User: The target is the lysozyme inhibitor LprI-like N-terminal domain-containing protein.

Target sequence: MRLAISVMLSLTAFWSNSVLAQGYSDEYNKCLNTSYGEIGTIKKCVEKELKNQEKLLNKAYKGYINKNVVNQSSIEQQHKLWLNRVDQKCYLKVTSAYMAVKQFKCVLEMTIERTYYYQTK

Starting nanobody, numbered sequentially along the chain: EVQLVESGGGVVQPGRSLRLSCAASGFISILDTMSWVRQAPGKGLEWIGDIRSSGTKNYNPSLKSLVTISRDDSTNTLYLQMNSLRAEDTAIYYCAKSDYGRAGAFDLWGKGTLVTVSS

Here is the predicted structure of the unmutated complex.
């Protein structure tokens, strides 16, 4: 009888919980689940979560600088370059709630990724 | 809570330069685009330009050669440099905030600072 298959399936399930999934709050997921597809409600969910994730990013960024004081000026320059990449990838003129949600989700995903970068370096 | 306070207005002679400041108190989000807007007496609002958190700037094409927008991240302050001022530049100058991607849909305004160009 081989118990190793059960352990491998557990590791596979763990890997399916990617870094991106780790970033979202329970409040965000509940907000989306109760939106019933209403774009205005979804927009509010995304806006609130992005504000939350920006606070986490700022905390992680400051923590990263504090662990790497010698490189502070370089880290600050790289952060400004990252903001430029967010702009290049995510910026568009928004004329509807659908476009706003798409744009905010783009910024949200990049923010979560950058927070993870600062937390793991 | 963000508050916007303009300063640097006053009476200046034609042909001179003036630098306006907008001090932002509180957190400025990636979602925030900061703009300068003016209103001459008896006229409508005229957008001057804006700046995003990335440092990307956009200008009213008719004013682009006369103005420069900048920001100082360390003091959370935006600037409007105006050169070769003319009588028609007499206006109340406002700092305003809008969502990322919705330039022109302002959700927060300063009180304004008056610039009078007069000899």
């Amino acid at each position: 009888m081989r118990l190793a298959i059960s352990v491998m399936l557990s590791l596979t399930a763990f890997w399916s919980n990617s870094v991106l999934a780790q970033g979202y709050s329970d409040e965000y997921n509940k907000c989306l689940n109760t939106s019933y597809g209403e774009i205005g409600t979804i927009k509010k969910c995304v806006e609130k979560e992005l504000k939350n994730q920006e606070k986490l990013l700022n905390k992680a960024y400051k923590g990263y600088i504090n662990k790497n004081v010698v490189n502070q000026s370089s880290i600050e320059q790289q952060h400004k370059l990252w903001l430029n990449r967010v702009d290049q990838k995510c910026y568009l003129k928004v004329t509807s709630a659908y476009m706003a949600v798409k744009q905010f989700k783009c910024v949200l995903e990049m923010t979560i990724e950058r927070t993870y970068y600062y937390q793991t370096k | 809570e963000v508050q916007l306070v303009e300063s640097g207005g006053g009476v200046v002679q034609p042909g001179r330069s003036l630098r306006l400041s907008c001090a932002a108190s509180g957190f400025i989000s990636i979602l925030d685009t900061m703009s300068w807007v003016r209103q001459a007496p008896g006229k409508g609002l005229e957008w001057i330009g804006d700046i995003r958190s990335s440092g990307t700037k956009n200008y009213n094409p008719s004013l682009k050669s006369l103005v420069t927008i900048s920001r100082d991240d360390s003091t959370n302050t935006l600037y409007l440099q105006m050169n070769s001022l003319r009588a028609e530049d007499t206006a109340i100058y406002y700092c305003a905030k809008s969502d990322y991607g919705r330039a022109g849909a302002f959700d927060l305004w300063g009180k304004g600072t008056l610039v009078t160009v007069s000899s």

All structures and changes in binding here are computed predictions, unconfirmed by measurement.

The first variant is p.Thr56Val + p.Arg102Lys. Binder Thr56, in CDR2, hydrogen-bonds to target Asp87, while Arg102, in CDR3, rests against target Val94 near the like-charged Lys43. What happens?

Reply: Binding is expected to stay about the same, so the starting nanobody remains the working design. Lys102 keeps arginine's charge and neighbours. Val56 only grazes Asp87, and binder Ser54 also loses its hydrogen bond to that residue, which suggests these two bonds are dispensable here.

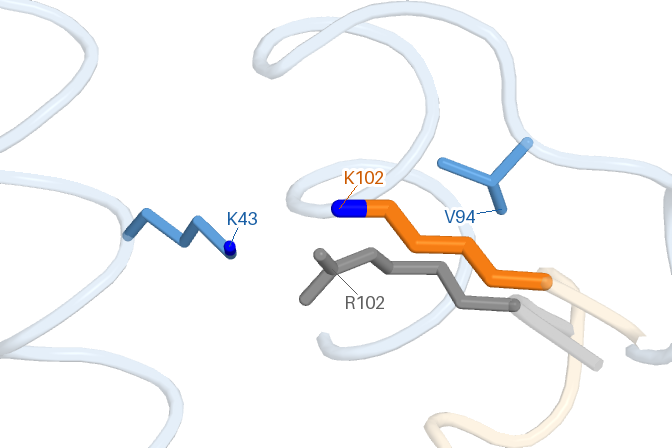
The p.Arg102Lys replacement beside target Lys43 and Val94, with the old side chain gray, the new one orange and target residues blue. Each close-up shows one of several predicted models, with close polar atoms joined by dashes; the text goes by what most predictions agree on, which may be fewer bonds.

User: What about p.Arg52Glu + p.Tyr100Phe? Arg52, in CDR2, forms a salt bridge with target Asp87 and leans on Tyr91. Tyr100, in CDR3, hydrogen-bonds to Asp87 and contacts target Tyr91, Gln103 and Val107.

Reply: This pair is expected to hurt badly. No reliable binding arrangement emerges. Glutamate would plausibly repel Asp87, and phenylalanine lacks the hydroxyl that bonds to it, but the two effects cannot be separated.

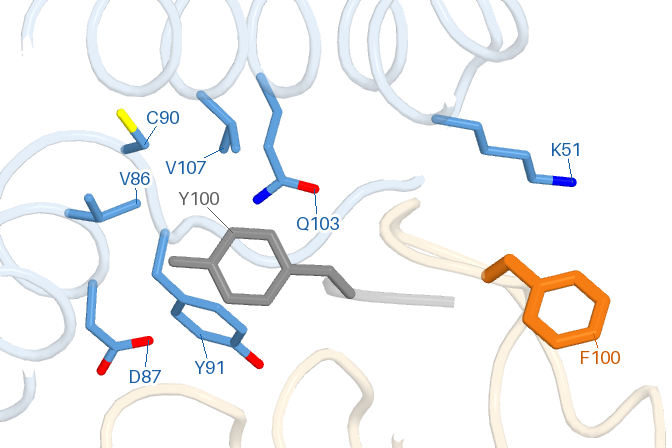
The p.Tyr100Phe replacement, overlaid on the earlier pose, near target Asp87, Tyr91, Gln103 and Val107.

User: And p.Tyr100Trp alone, replacing that same tyrosine between target Asp87, Tyr91, Gln103 and Val107?

Reply: It is expected to help, and this variant becomes the working design. Trp100 lies against all four residues and adds target Cys90. The larger ring probably covers this patch better, outweighing the loss of the tyrosine's hydrogen bond, the bond from binder Thr56 to Asp87, and the hold of binder Gly101 and Arg102 on target Val94.

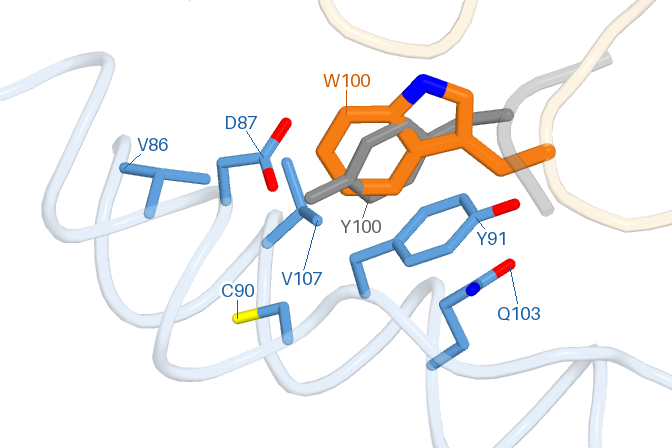
The p.Tyr100Trp replacement among target Asp87, Cys90, Tyr91, Gln103 and Val107.

User: In CDR1, Phe27 lies along target Lys51, Glu54 and Lys55, and Ser29 hydrogen-bonds to Glu54. How does p.Phe27Tyr + p.Ser29Asp fare?

Reply: Expect it to hurt a great deal. The binder cannot be placed with confidence. Aspartate would put a negative charge where Glu54 had a hydrogen-bond donor, a likely problem, though the tyrosine may contribute too.

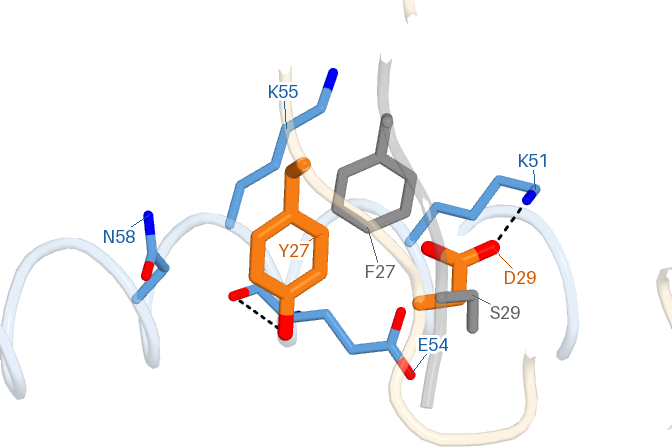
The p.Phe27Tyr + p.Ser29Asp replacements beside target Lys51, Glu54, Lys55 and Asn58.

User: What does p.Ile30Val do? This CDR1 isoleucine bonds to target Glu54 through its backbone and nestles against Glu54, Trp82, Leu83 and Val107.

Reply: Small as it is, the replacement is expected to hurt severely. The prediction settles on no dependable complex. Valine is just one carbon smaller, so this largely hydrophobic pocket seems to need isoleucine's particular reach and shape.

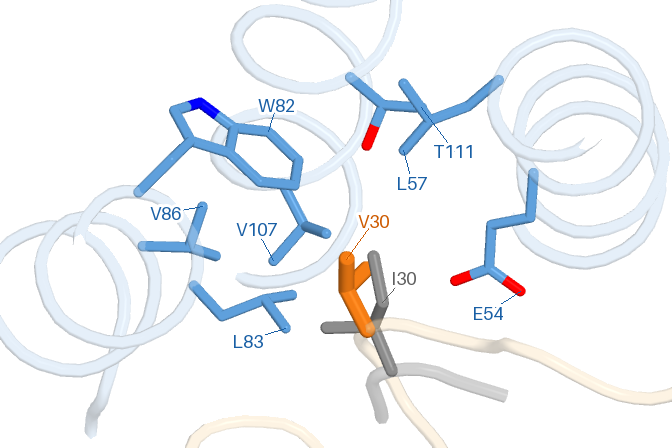
The p.Ile30Val replacement near target Glu54, Trp82, Leu83 and Val107.

User: Consider p.Arg52Met + p.Ser53Glu. Arg52 pairs with target Asp87 and touches Tyr91, while its CDR2 neighbour Ser53 just brushes target Leu83.

Reply: Together they are expected to hurt greatly, leaving no trustworthy pose. Methionine is long but cannot form a salt bridge, and glutamate adds negative charge to a loop facing Asp87. Either could be responsible.

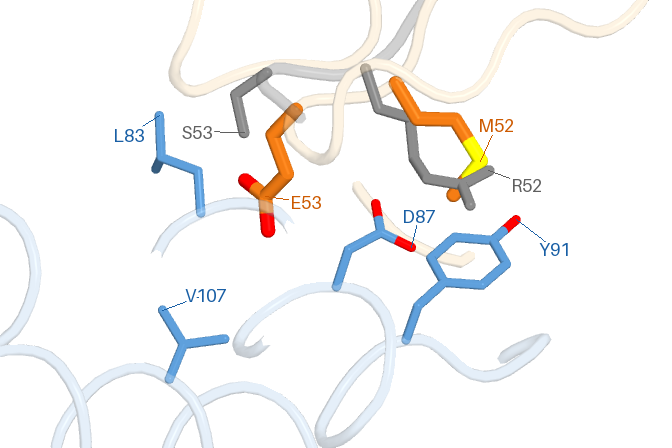
The p.Arg52Met + p.Ser53Glu replacements, overlaid on the earlier pose, near target Leu83, Asp87 and Tyr91.

User: How about p.Ile30Trp + p.Arg52Asn? That changes the isoleucine beside target Trp82 and Leu83, and the arginine paired with Asp87.

Reply: This variant is also expected to hurt heavily. Its placement on the target is uncertain. Tryptophan may be too bulky for the isoleucine's pocket, while asparagine has neither the length nor the charge of arginine.

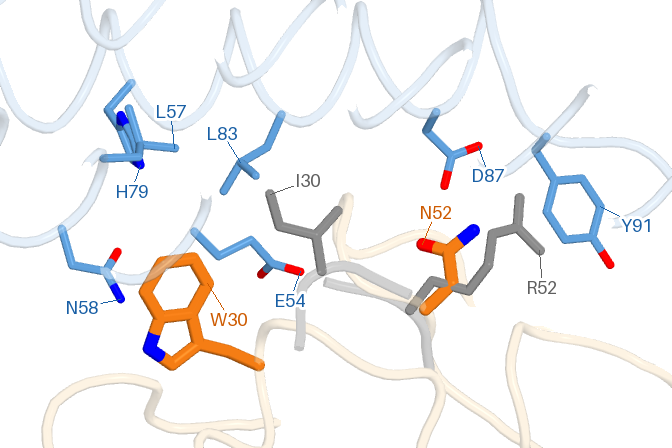
The p.Ile30Trp + p.Arg52Asn replacements, overlaid on the earlier pose, near target Glu54, Leu83, Asp87 and Tyr91.

User: And p.Arg52Met + p.Gly101Tyr? Arg52 holds target Asp87, and Gly101, in CDR3, skims target Val94, Ala100, Gln103 and Phe104.

Reply: The combination is expected to hurt sharply, and no convincing complex is predicted. Besides the missing salt bridge, a large ring in place of glycine could crowd the target or restrict the loop's shape.

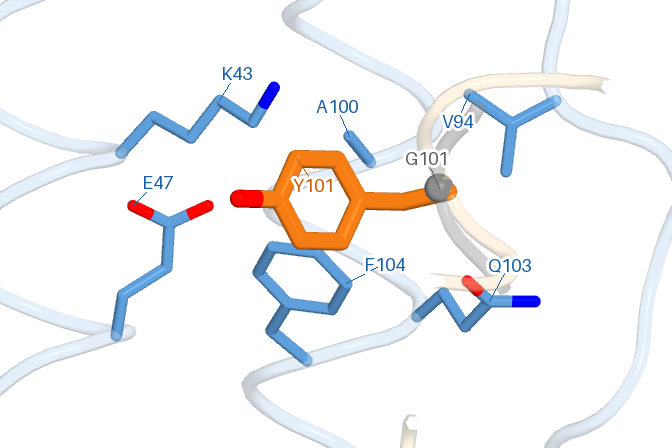
The p.Gly101Tyr replacement, overlaid on the earlier pose, near target Val94, Ala100, Gln103 and Phe104.

User: What follows from p.Phe27Asn, which replaces the ring lying along target Lys51, Glu54 and Lys55?

Reply: It is expected to hurt, though less drastically. Asn27 makes no lasting contact, and a new salt bridge between binder Asp73 and target Lys80 does not make up the difference. The ring probably contributes by covering the nonpolar stems of those charged helix residues.

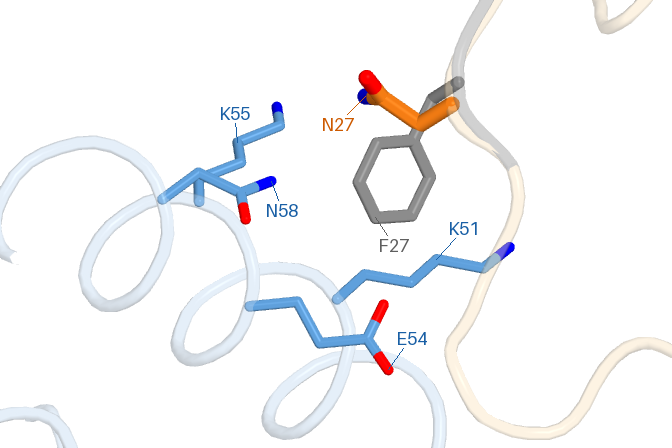
The p.Phe27Asn replacement beside target Lys51, Glu54, Lys55 and Asn58.

User: Take p.Arg52Leu + p.Ala103Pro. Arg52 meets target Asp87 and Tyr91, whereas Ala103, in CDR3, has no consistent partner on the target.

Reply: These are expected to hurt substantially. Again there is no reliable pose. Leucine cannot pair with Asp87, and proline may distort CDR3. Each variant lacking Arg52 fares poorly, which points to its importance, although each also carries a second replacement.

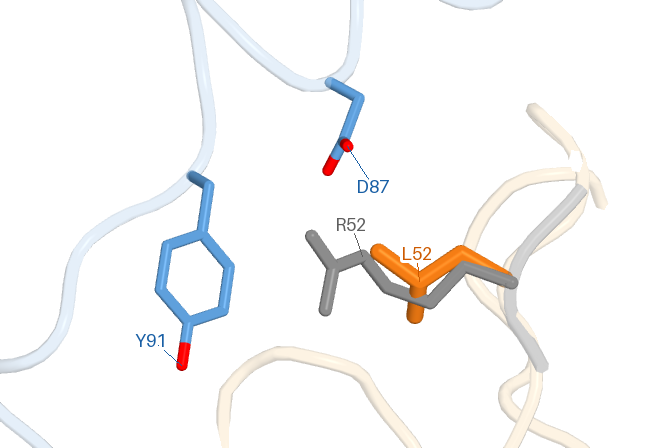
The p.Arg52Leu replacement beside target Asp87 and Tyr91.

User: What of p.Ser54Phe + p.Arg102Phe? Ser54, in CDR2, sits against target Asp87 and hydrogen-bonds to it, and Arg102 is close to target Lys43.

Reply: The two rings are expected to hurt considerably. The binding arrangement is unresolved. Phenylalanine may not fit in the serine's space beside Asp87, and any relief of repulsion near Lys43 appears insufficient. Phe102 could also be harmful itself.

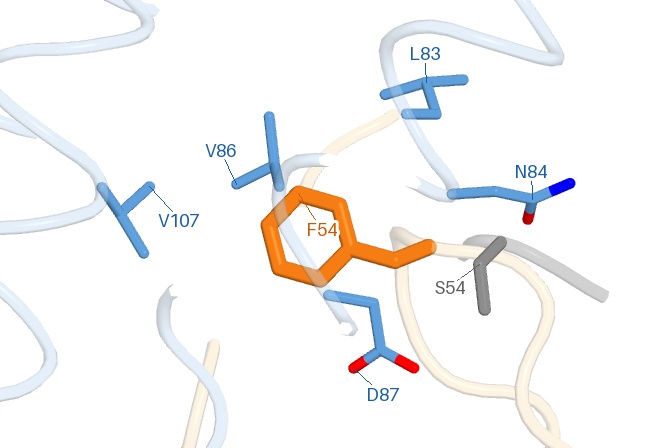
The p.Ser54Phe replacement near target Leu83, Asn84, Val86 and Asp87.

User: Binder Ser53 and Thr56 only graze target Leu83 and Asp87, respectively. What does p.Ser53Ile + p.Thr56Asn bring?

Reply: It is expected to make little difference, and the working design stays as it is. Ile53 still hardly reaches Leu83. Asn56 hydrogen-bonds to target Asn84 and Asp87, and binder Arg52 settles against Asp87, but the added contacts yield no predicted gain.

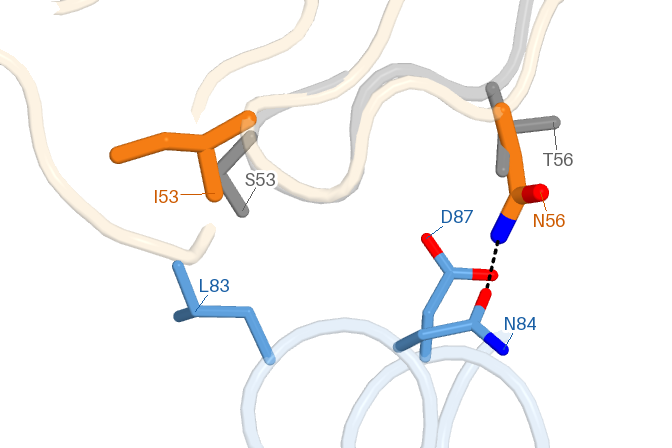
The p.Ser53Ile + p.Thr56Asn replacements beside target Leu83, Asn84 and Asp87.

User: And p.Leu31Val + p.Thr56Asn? Leu31, in CDR1, contacts target Leu50, Phe104 and Val107, with Thr56 again at the edge of Asp87.

Reply: This pairing is expected to help, and both replacements enter the working design. Val31 keeps the same hydrophobic partners, Asn56 hydrogen-bonds to Asp87, and binder Asp99 now meets Phe104. The smaller valine may let the loops seat more closely, but neither replacement is tested alone, so the credit belongs to the pair.

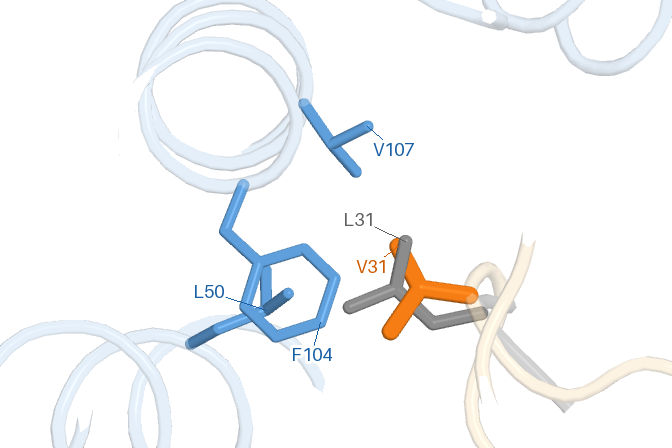
The p.Leu31Val replacement among target Leu50, Phe104 and Val107.

User: From there, what about p.Val31Phe + p.Ser53Val? Val31 sits against target Leu50, Phe104 and Val107, and Ser53 lightly touches Leu83.

Reply: They are expected to hurt markedly. Phe31 keeps Leu50 and Val107 but trades Phe104 for target Glu54. Val53 contacts Leu83 and makes a backbone hydrogen bond to target Lys80. Despite other gains nearby, binder Phe27, Ile30 and Arg52 lose their packing with target Lys51, Trp82 and Tyr91, respectively. The added bulk seems to shift the binder out of its seat.

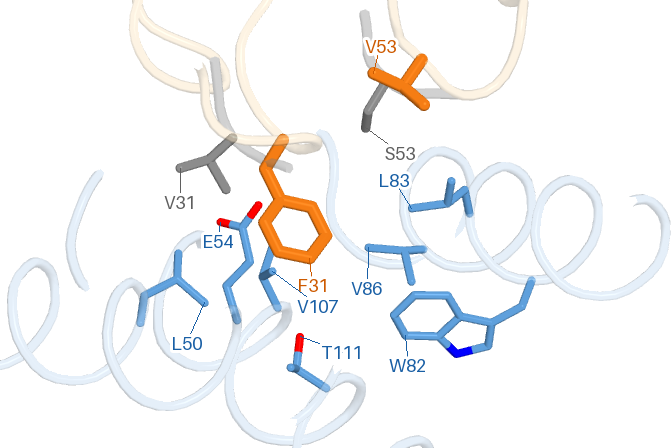
The p.Val31Phe + p.Ser53Val replacements near target Leu50, Glu54, Trp82, Leu83 and Val107.

User: Binder Ser54 and Asn56 both hydrogen-bond to target Asp87. How does p.Ser54Arg + p.Asn56Asp compare?

Reply: It is expected to hurt badly. Both bonds disappear. Arg54 merely brushes target Leu83 and Asn84 without pairing with Asp87, while Asp56 brings a like charge close to it. Since the first variant tolerates losing hydrogen bonds at these positions, repulsion or arginine's bulk is the likelier cause.

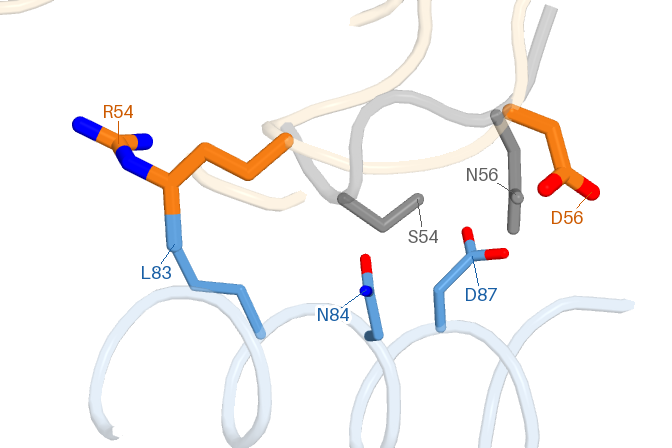
The p.Ser54Arg + p.Asn56Asp replacements beside target Leu83, Asn84 and Asp87.

User: What happens with p.Trp100Arg? The tryptophan lies against target Asp87, Cys90, Tyr91, Gln103 and Val107.

Reply: Arginine here is expected to hurt severely. It gives up that whole patch, contacts only target Phe104 and forms no salt bridge with Asp87. A flexible, charged chain apparently cannot stand in for a broad aromatic surface.

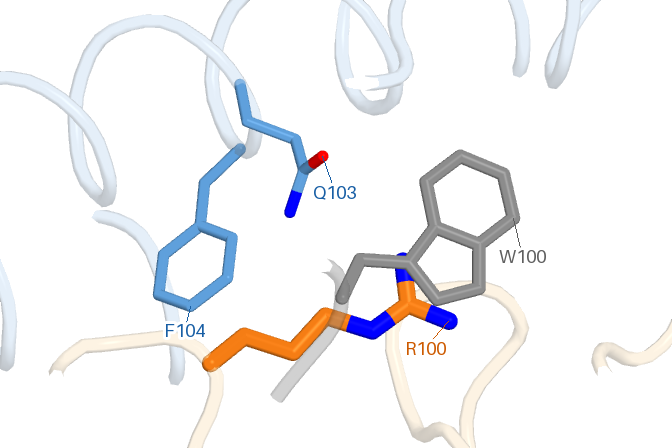
The p.Trp100Arg replacement near target Gln103 and Phe104, with the old binder overlaid on the new pose.

User: And p.Ser29Ile, at the CDR1 serine that hydrogen-bonds to target Glu54?

Reply: On its own, it is expected to hurt greatly. No credible pose results. Isoleucine is larger and has no hydroxyl to offer Glu54. Together with the earlier aspartate variant, this suggests a need for a small hydrogen-bond donor.

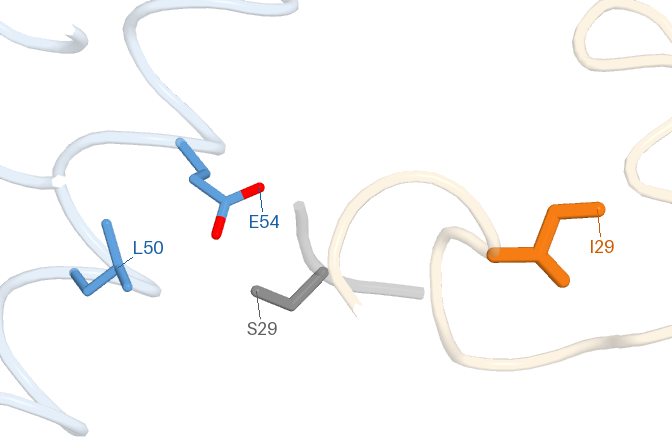
The p.Ser29Ile replacement, overlaid on the earlier pose, beside target Leu50 and Glu54.

User: How does p.Thr33Ile + p.Gly101Ser fare? Thr33, in CDR1, has no stable target contact, and Gly101 now skims target Tyr91, Leu92, Lys93 and Val94.

Reply: The pair is expected to help, and the working design takes both. Ser101 hydrogen-bonds to target Lys43 and rests on Phe104, a plausible source of the gain. Ile33 still makes no stable contact, but an effect within the binder cannot be excluded.

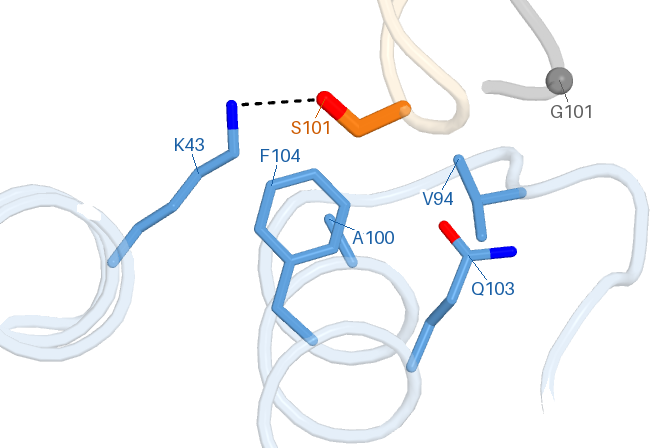
The p.Gly101Ser replacement near target Lys43, Val94 and Phe104, with the old binder overlaid on the new pose.

User: What about p.Ile30Arg? Ile30 still has its backbone bond to target Glu54 and packs against Glu54, Trp82, Leu83 and Val107.

Reply: It is expected to hurt a great deal. Arg30 keeps the backbone bond and most of the packing, loses Val107, and adds a salt bridge to Glu54 and a hydrogen bond to target Asn58. Those polar gains probably cannot repay the cost of putting a charge in a mostly hydrophobic pocket.

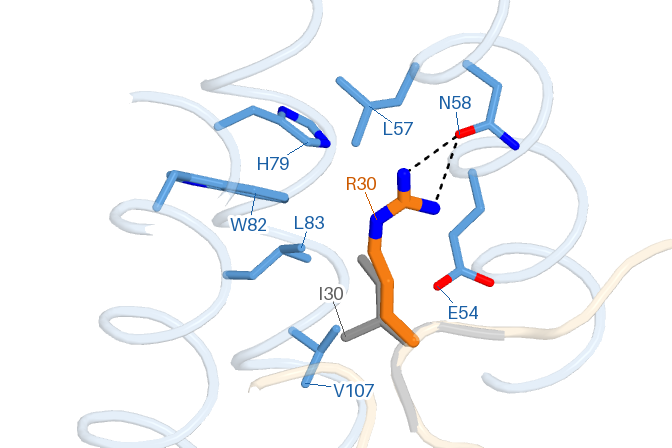
The p.Ile30Arg replacement among target Glu54, Asn58, Trp82, Leu83 and Val107.

User: Which design is best overall?

Reply: The one carrying p.Leu31Val + p.Thr33Ile + p.Thr56Asn + p.Tyr100Trp + p.Gly101Ser. It is predicted to bind far better than the starting nanobody, with a confidently modelled interface.

Final sequence: EVQLVESGGGVVQPGRSLRLSCAASGFISIVDIMSWVRQAPGKGLEWIGDIRSSGNKNYNPSLKSLVTISRDDSTNTLYLQMNSLRAEDTAIYYCAKSDWSRAGAFDLWGKGTLVTVSS

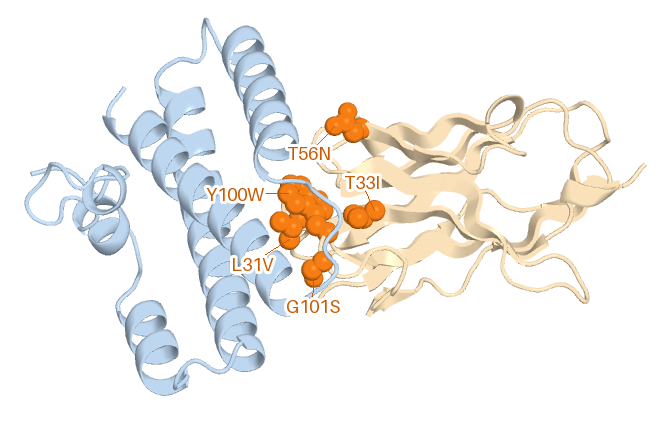
The whole final complex, with the target pale blue, the binder pale orange and side chains that differ from the start as orange spheres.

User: What does this target want from a binder?

Reply: In CDR1, the predictions favor closely fitted hydrophobic side chains: Phe27 along the target helix bearing Glu54, Ile30 against target Trp82 and Leu83, and a compact aliphatic residue such as Val31 against target Leu50, Phe104 and Val107. Binder Ser29 and the Ile30 backbone supply hydrogen bonds to Glu54.

In CDR2, they favor surrounding target Asp87 with a positive Arg52 and small neutral donors, Ser54 and Asn56, though position 56 tolerates some variety. In CDR3, they favor a broad aromatic Trp100 against target Cys90, Tyr91, Gln103 and Val107. A small polar Ser101 facing target Lys43 also appears favorable, although it is seen only alongside binder Ile33.

The predictions argue against acidic side chains facing target Glu54 or Asp87, removing Arg52 or the rings at binder positions 27 and 100, and shortening or charging Ile30. Bulk at binder positions 29, 30, 31, 54 and 101 also looks risky, though much of that evidence comes from paired replacements. Extra contacts alone do not ensure better predicted binding, especially when they come at the expense of hydrophobic fit.